Scientist: A lone histidine stands among the leucines, valines and prolines of this site, on a single-stranded DNA-binding protein from Bifidobacterium. The binder is a 69-residue minibinder.

Target: MTDIITPTLRADGNIGREPVYRAGRDGRRSFAAIRLLKSERRRNPETRRWEDTGVTLVVILKAFGPTADLVGRLVADGRLAKGTPVVATGRLDAPETWTDRQGTVHADPVVIIDTIGIDLLRQARADAARARTDTADSAGTGTARPVAGGGYHWDDETADPWTADPEF

Starting binder: GKLSLEEALRIAKELVGNELPEENVIRIWRTVLIHFKVSKEQSIQLFIILLKWLHEAQKKAKKLKKKSQ

A model of the two together, with the target as the first chain:
């Protein structure tokens, strides 16, 4: 019995900078990289609301070959842009590292992606929050409330419009 | 559960002693917990893997700096 522990990882966040794409040439595969940002959040005990701690964490999403070419096309089409909320899956690989002037090495984890998608629920929540802000700024635009029965016209049968009547 | 900071720092001390700045160890620990949202056992495994990579990169950077002097 063999137990190989090589998990497929899920990472989510917002695209931080414009993704990098380089088409393959000179025997090198195409390459794409996306900087995925996520802010650490904690509950503020005084306000009892969630707020950012000021810490932003980075994971680098990478793709090679045909997958990178697809990512490049999605970027060119504006479907994967800075700020886009995404979720991705893939496998851990060697981190991106850099050395500061003091000689200290820093690293961002790297995931070689199998899948990437728009986080539609985060996108919808962000759109809703912007709509509430725009409505508050506009003043005089009422908050939507369901209006039961308003505008209903009905022939019983059907009325249906259908019914029996051919015109709308 | 979650991998605690105390456990993470203890693991780091066992694996790499004091050769990495504590801030960098903590940043790896936060990234594993926040970005990946894996089980405690998987978080320990990922933390160890990332620590070892960072440690090797740090040793290489020290070696290159010494040569350039």
């Amino acid at each position: 019995m063999t137990d190989i522990i090589t998990p497929t990882l899920r990472a989510d966040g917002n695209i931080g900078r414009e993704p990098v794409y380089r088409a393959g040439r000179d025997g090198r595969r195409s390459f794409a990289a996306i900087r995925l940002l996520k802010s650490e959040r904690r509950r503020n005990p005084e306000t009892r609301r969630w707020e950012d701690t000021g810490v932003t964490l980075v994971v680098i999403l990478k793709a090679f070959g045909p997958t990178a070419d697809l990512v490049g096309r999605l970027v060119a089409d504006g479907r994967l842009a800075k700020g886009t909320p995404v979720v991705a899956t893939g496998r851990l690989d060697a981190p991106e590292t850099w050395t500061d002037r003091q000689g200290t090495v820093h690293a961002d984890p790297v995931v070689i992606i199998d899948t990437i998608g728009i986080d539609l629920l985060r996108q919808a929540r962000a759109d809703a929050a912007r709509a509430r802000t725009d409505t508050a700024d506009s003043a005089g635009t009422g908050t939507a409330r369901p209006v039961a029965g308003g505008g209903y016209h009905w022939d019983d049968e059907t009325a249906d419009p259908w019914t029996a009547d051919p015109e709308f | 559960g979650k991998l605690s900071l105390e456990e993470a720092l203890r693991i780091a001390k066992e694996l790499v002693g004091n050769e990495l700045p504590e801030e960098n160890v903590i940043r790896i620990w936060r990234t594993v917990l926040i970005h990946f949202k894996v089980s405690k056992e998987q978080s320990i495994q990922l933390f160890i893997i990332l620590l070892k990579w960072l440690h090797e990169a740090q040793k290489k950077a020290k070696k290159l700096k010494k040569k350039s002097q």

How do they fit together?

Colleague: Nothing here is synthesized or tested, so structures and binding effects alike are predictions. That histidine is the target's His106, in a site made mostly of strands. The binder meets it with helix 2, helix 3 and the loop between them. Each candidate is compared with the incumbent, the best design so far. Mutated residues always belong to the binder, and their partners to the target.

Scientist: Take A57P with Q58L. In helix 3, Ala57 touches the target's Thr97 and Gln58 touches Val105. Is this predicted to be a better binder, a worse one, or equivalent?

Colleague: A worse one, with no reliable placement on the target. Proline lacks the backbone NH that a helix needs, so it may distort helix 3, though Leu58 could share the blame.

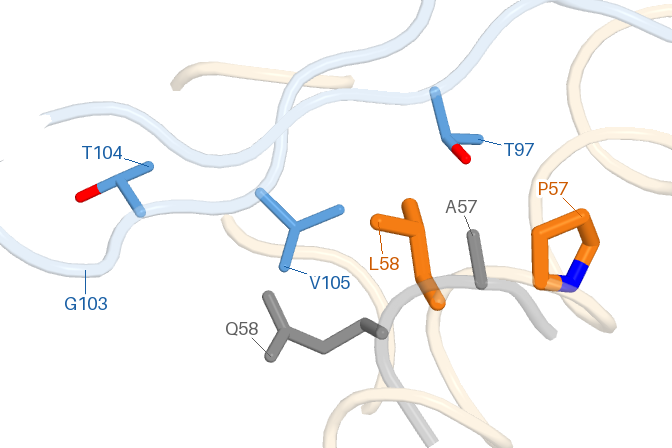
Binder mutations A57P and Q58L near Thr97 and Val105, with old side chains gray, new ones orange and target residues blue. In every panel, a dashed line is a polar contact in that particular model; the text follows the consensus of the predictions, so the two can differ.

Scientist: In helix 2, Arg27 lies against Leu57 and hydrogen-bonds to the Thr56 backbone, while Lys65 has no steady partner. Is R27Y with K65R predicted to improve on the incumbent?

Colleague: No, it is roughly equal. Tyr27 keeps Leu57 and bonds to the Val58 backbone instead, and Arg65 reaches Gly103. Tyrosine seems able to do a similar job, offering both bulk and a polar tip.

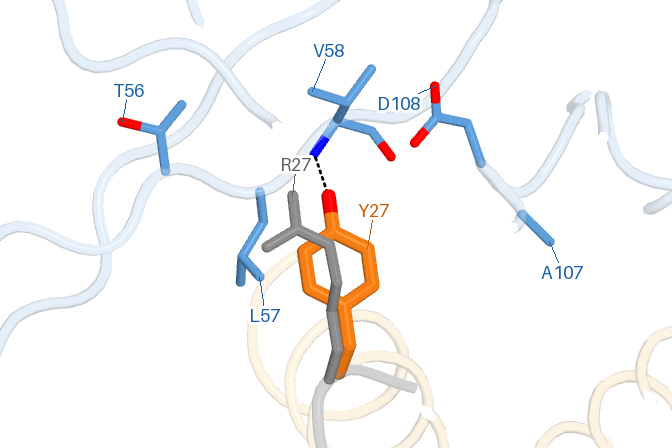
R27Y beside the target's Thr56, Leu57 and Val58.

Scientist: Leu54, in helix 3, rests against Val105 and His106, and Gln58 also meets Val105. What happens to binding with L54K and Q58E?

Colleague: It is predicted to deteriorate, and the binder's position becomes uncertain. Both mutations bring charges to a greasy contact, where shedding their water is probably costly.

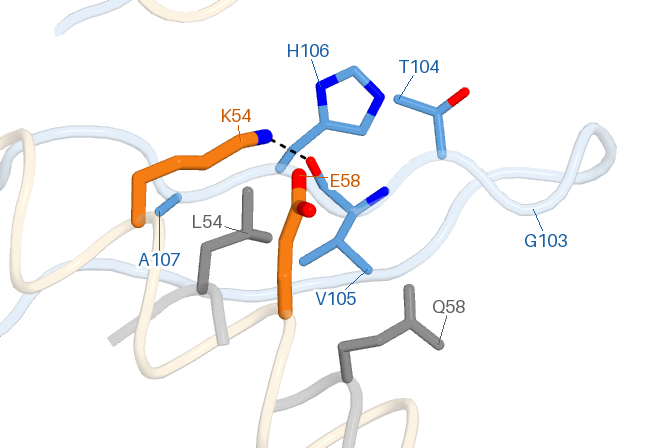
L54K and Q58E near the target's Val105 and His106.

Scientist: Q45N shortens a helix 3 residue that only grazes Ile5, and L54A trims the leucine at Val105 and His106. Is the predicted effect on affinity positive, negative or null?

Colleague: Negative, again without a dependable complex. Alanine may be too short to cover that patch. Leu54 is the likelier loss, given how little Gln45 touches, but it isn't isolated.

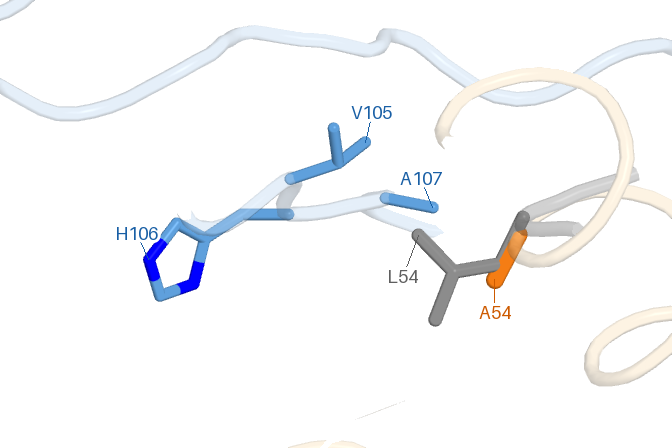
L54A beside the target's Val105, His106 and Ala107.

Scientist: Leu50, in helix 3, contacts Leu92 and Pro109, and Ala57 contacts Thr97. Does L50V with A57K reduce predicted affinity?

Colleague: Yes, greatly, and no clear binding arrangement emerges. Valine has less reach and favors helices less than leucine, while lysine might crowd the space by Thr97. Either could be responsible.

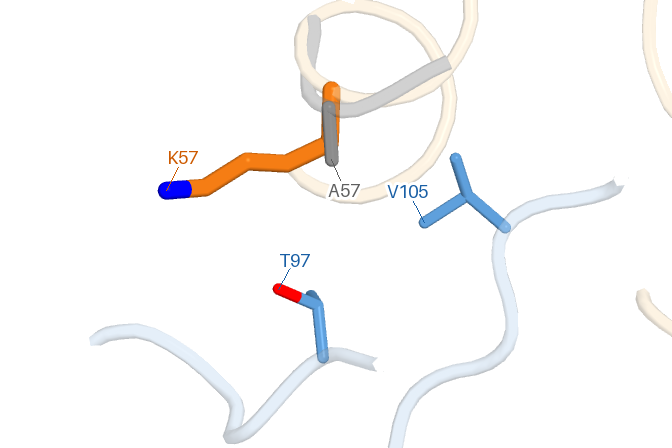
A57K near the target's Thr97 and Val105.

Scientist: Ile34, in helix 2, touches Lys38, Glu40 and Leu57, and its backbone bonds to Lys38. Leu46, in helix 3, touches Leu9 and Leu92, and Leu54 covers Val105 and His106. How do I34A, L46I and L54Q rate together?

Colleague: As a far worse predicted binder, with no trustworthy docking. Three hydrophobic contacts change at once, so none can be singled out, although every candidate that replaces Leu54 so far falls behind.

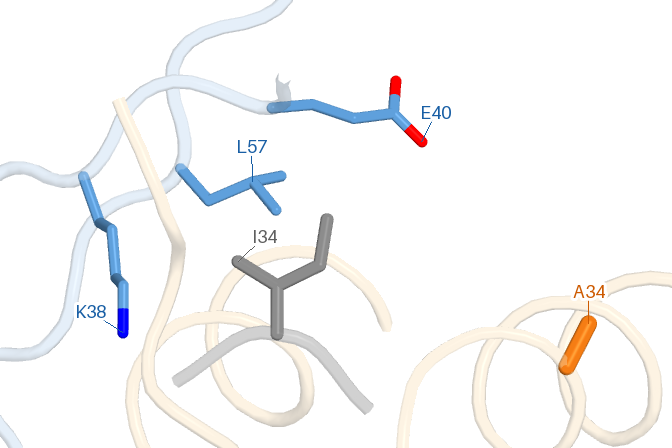
I34A, overlaid on the incumbent's pose, near the target's Lys38, Glu40 and Leu57.

Scientist: Asn24, in helix 2, hydrogen-bonds to the Val105 backbone. Lys37, in the loop, sits near the target's Lys38. Is N24R with K37S expected to be an improvement?

Colleague: Yes, a large one, and it becomes the incumbent. Arg24 lies along Thr104 and His106 and hydrogen-bonds to that histidine. Ser37 settles against Arg10, backbone bonding to backbone. Longer reach at 24 and relief of the repulsion between lysines plausibly both help.

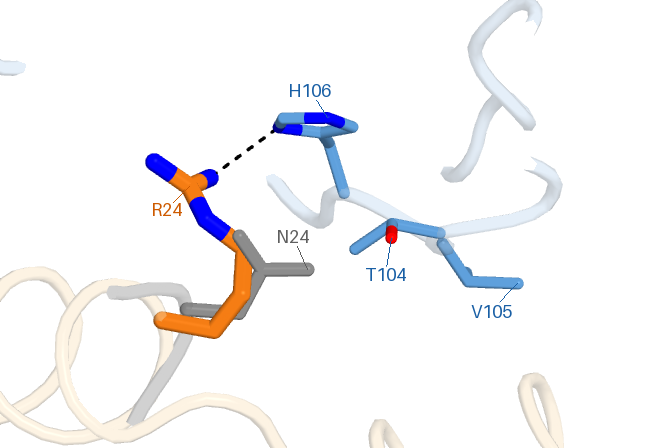
N24R beside the target's Thr104, Val105 and His106.

Scientist: His35, in helix 2, nestles among Leu36, Leu37, Lys38, Leu57 and Val59, bonding to the backbones of Asp12 and Leu57. Leu50 meets Leu92 and Pro109. What do H35F and L50I do to binding?

Colleague: The prediction is that it weakens. Ile50 keeps both partners. Phe35 fills the same pocket but loses the hydrogen bonds, and Ser37 comes away from Arg10. The pocket seems to need histidine's ring nitrogens as well as its flat surface.

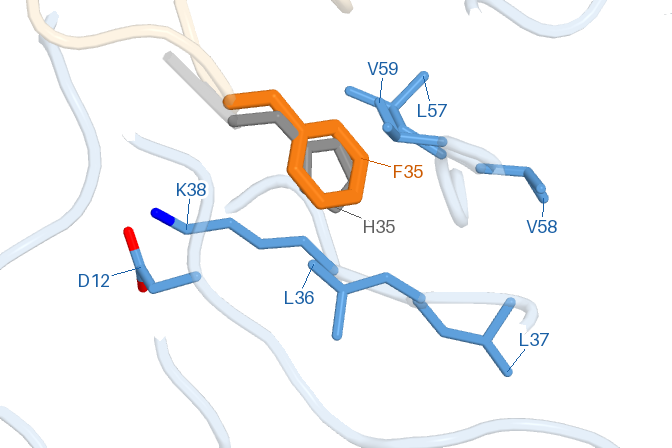
H35F among the target's Asp12, Leu36, Lys38, Leu57 and Val59.

Scientist: H35Y puts a ring with a hydroxyl into that pocket, and L46I changes the neighbor of Leu9 and Leu92. Is the computed effect positive, negative or null?

Colleague: Strongly negative. Tyr35 bonds to the Leu36 and Lys38 backbones instead of Asp12 and Leu57. The binder's Phe36 loses Ala11 and Val59, and Ser37 loses its backbone bond. The larger ring may displace the loop, though Ile46 also trades Leu92 for Pro7.

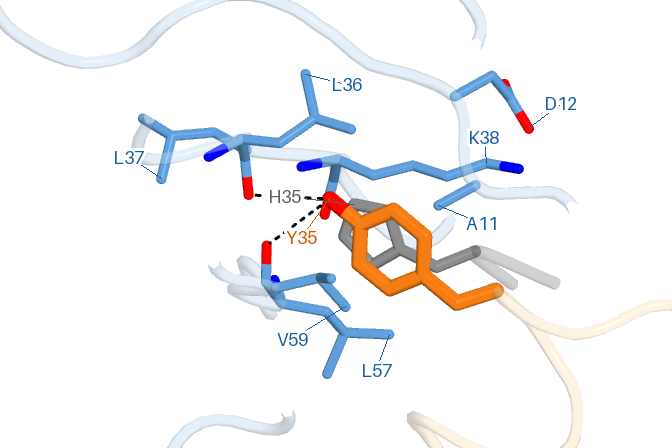
H35Y among the target's Asp12, Leu36, Lys38 and Leu57.

Scientist: Arg30, in helix 2, forms a salt bridge with Glu40 and touches Leu57. Gln42, in helix 3, has no lasting contact. Does R30F with Q42G lower predicted affinity?

Colleague: Yes, it does. Phe30 lies against Glu40, Arg42 and Leu57 but cannot pair with the acid. The lost salt bridge is a plausible cause, and glycine may also loosen helix 3.

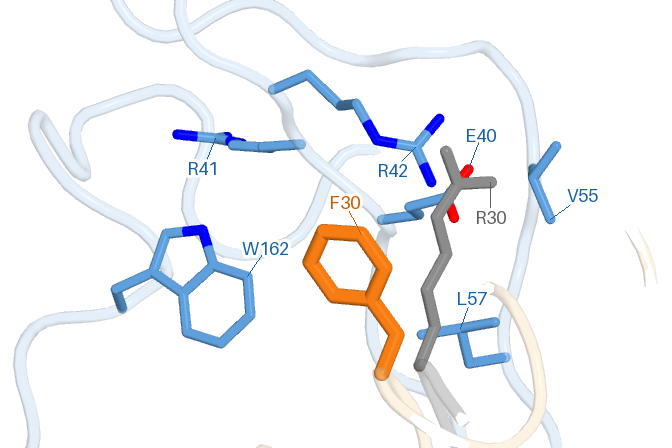
R30F beside the target's Glu40, Arg42 and Leu57.

Scientist: Now I34A comes with E56K. Ile34 touches Lys38, Glu40 and Leu57, while Glu56, in helix 3, has no regular partner. Better, worse or equivalent?

Colleague: Better in the prediction, and this is the new incumbent. Ala34 keeps just the backbone bond to Lys38, and Lys56 stays off the target. Phe36 gains Pro109, while Trp53 loses Leu92 and Asp93. The contacts don't clearly explain the gain, but isoleucine's bulk appears dispensable.

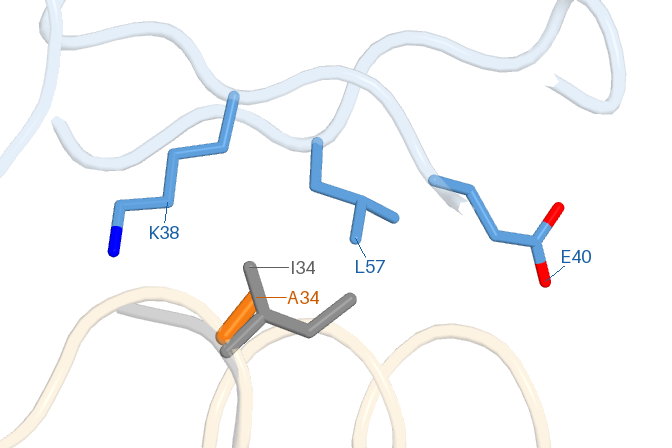
I34A beside the target's Lys38, Glu40 and Leu57.

Scientist: Arg27 now contacts Val55 and Leu57 and bonds to the Thr56 backbone, and Leu50 touches Pro109. Is R27V with L50F predicted to beat the incumbent?

Colleague: No, it is a big step backward. Val27 loses steady contact with the target, while Phe50 adds Pro95. Since tyrosine seems acceptable at 27, valine may simply be too short, although the phenyl ring at 50 could also fit poorly.

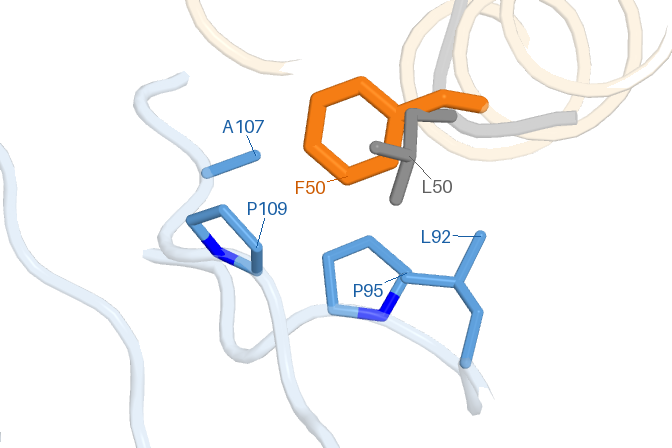
L50F near the target's Leu92, Pro95, Ala107 and Pro109.

Scientist: Arg30 pairs with Glu40 and touches Leu57, close to the target's Arg42, and Leu46 rests on Leu92. What happens with R30F and L46K?

Colleague: Predicted binding deteriorates sharply, and the binder finds no convincing position. The other R30F candidate still docks, so I suspect the extra damage comes from placing a charge against hydrophobic Leu92.

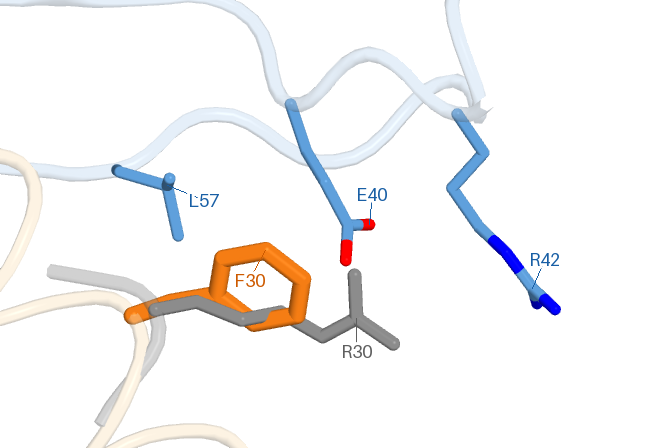
R30F, overlaid on the incumbent's pose, near the target's Glu40, Arg42 and Leu57.

Scientist: R24E changes the arginine at Thr104 and His106, and R30I changes the one paired with Glu40. Is the expected effect positive, negative or null?

Colleague: Negative. Glu24 keeps both partners and a hydrogen bond to His106. Ile30 still touches Glu40 and Leu57, but without a salt bridge. That loss may matter most, though the charge reversal at 24 could contribute.

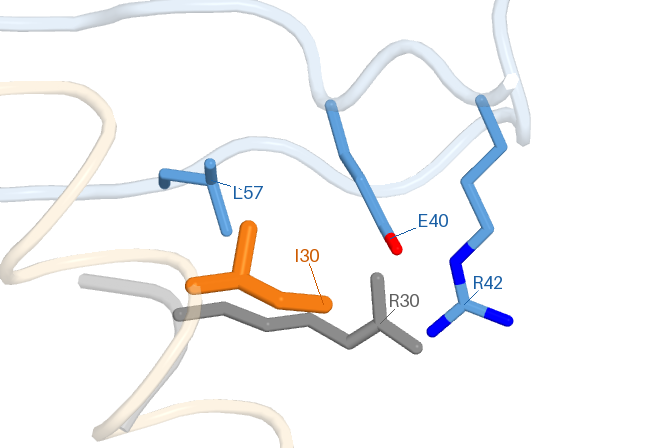
R30I beside the target's Glu40, Arg42 and Leu57.

Scientist: Val16, in helix 1, makes no steady contact. In helix 3, Leu50 touches Pro109, and Trp53 touches Ala94 and Pro95. Do V16Y, L50I and W53Y reduce predicted affinity?

Colleague: No, they raise it, and all three carry forward. Ile50 reaches Pro95, Ala107 and Pro109, Tyr53 keeps tryptophan's partners, and Tyr16 stays off the target. The binder's Ile49 gains Pro95 and its Leu54 gains Ala107, although Arg27 and Gln58 lose hydrogen bonds. Helix 3 seems to fit the hydrophobic surface more closely, but the credit can't be divided.

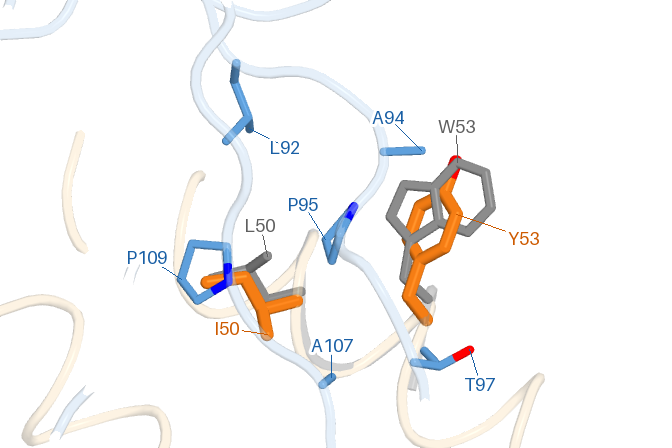
L50I and W53Y near the target's Ala94, Pro95, Ala107 and Pro109.

Scientist: Arg24 meets Thr104 and His106, and Ile49, in helix 3, meets Ile5, Leu92 and Pro95. How does R24Q with I49V compare?

Colleague: As an equivalent binder, by prediction. Gln24 keeps both partners and the hydrogen bond, while Val49 gives up Ile5. Position 24 may need length and a polar end more than a positive charge.

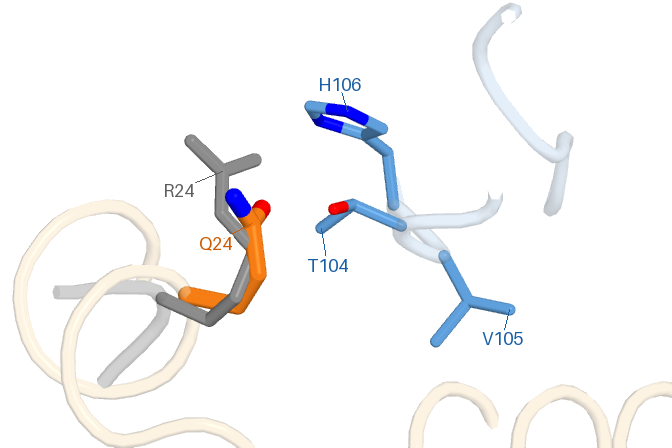
R24Q beside the target's Thr104, Val105 and His106.

Scientist: Ala34 bonds through its backbone to Lys38. Ser37 lies against Arg10, with a backbone bond and a further hydrogen bond. Ala61, in helix 3, only brushes Thr99 and Val105. Are A34V, S37A and A61L a predicted improvement?

Colleague: No, a step backward. Val34 adds contact with Lys38 and Leu57, and Leu61 remains peripheral. Ala37 keeps the backbone bond to Arg10 but loses the other, suggesting that serine's hydroxyl is useful. Added bulk at 34 might also hurt.

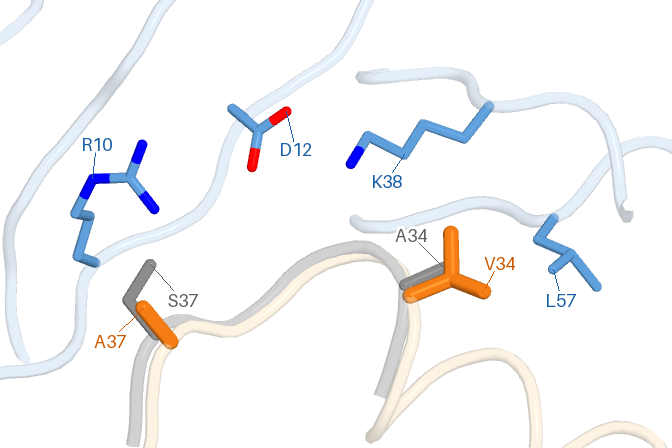
A34V and S37A near the target's Arg10, Lys38 and Leu57.

Scientist: Ile49 touches Ile5, Leu92 and Pro95, and Ser68, near the end of helix 3, has no steady partner. What happens with I49V and S68N?

Colleague: Predicted binding stays about level, so the incumbent stands. Val49 retains Leu92 and Pro95, and Asn68 stays off the target. The contact with Ile5 appears to count for little.

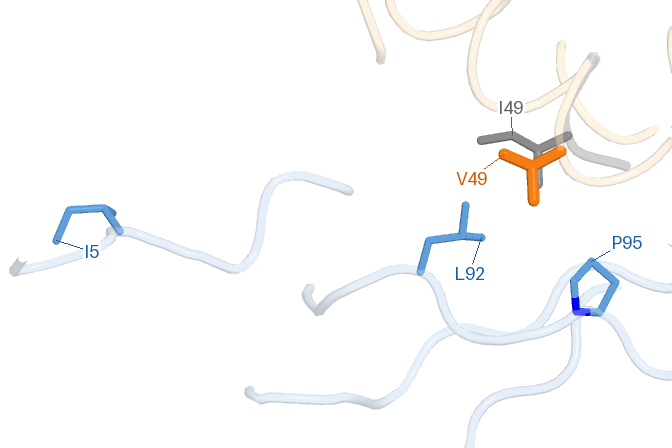
I49V near the target's Ile5, Leu92 and Pro95.

Scientist: Which design is best overall?

Colleague: The one carrying V16Y, N24R, I34A, K37S, L50I, W53Y and E56K. It is predicted to bind far better than the starting design, with a confidently modelled interface.

Final binder: GKLSLEEALRIAKELYGNELPEERVIRIWRTVLAHFSVSKEQSIQLFIIILKYLHKAQKKAKKLKKKSQ

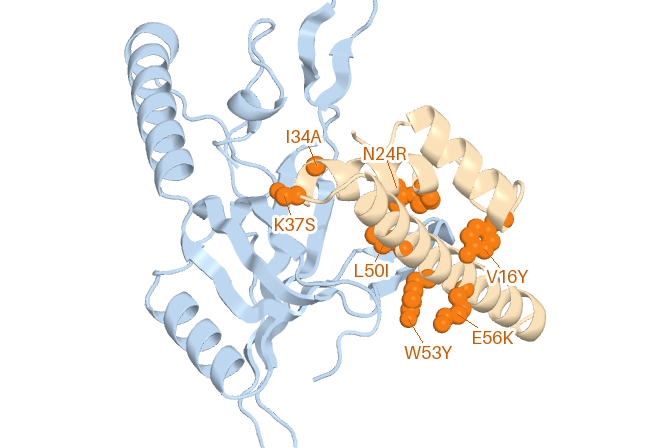
The final complex, with the target pale blue, the binder pale orange and side chains that differ from the start as orange spheres.

Scientist: So what does this target want from a binder?

Colleague: The predictions favor polar anchors beside a hydrophobic face, bearing in mind that every candidate changes several residues. The binder's His35 bonds to the target's Asp12 and Leu57 backbones, with Phe36 next to it among Leu9, Ala11, Val59, Pro109 and Val111. Serine suits position 37, against Arg10, and alanine suffices at 34. Arginine at 30 pairs with Glu40. Position 24 favors a long polar side chain reaching His106, and 27 one large enough to reach the strand around Leu57.

On helix 3, they favor leucine at 46 against Leu92, isoleucine or valine at 49, isoleucine at 50 alongside tyrosine at 53 by the target's prolines, and leucine at 54 over Val105 and His106. They argue against larger rings at 35, losing the positive charge at 30, shortening 27 or 54, charged or polar residues at 46 and 54, and proline or lysine at 57.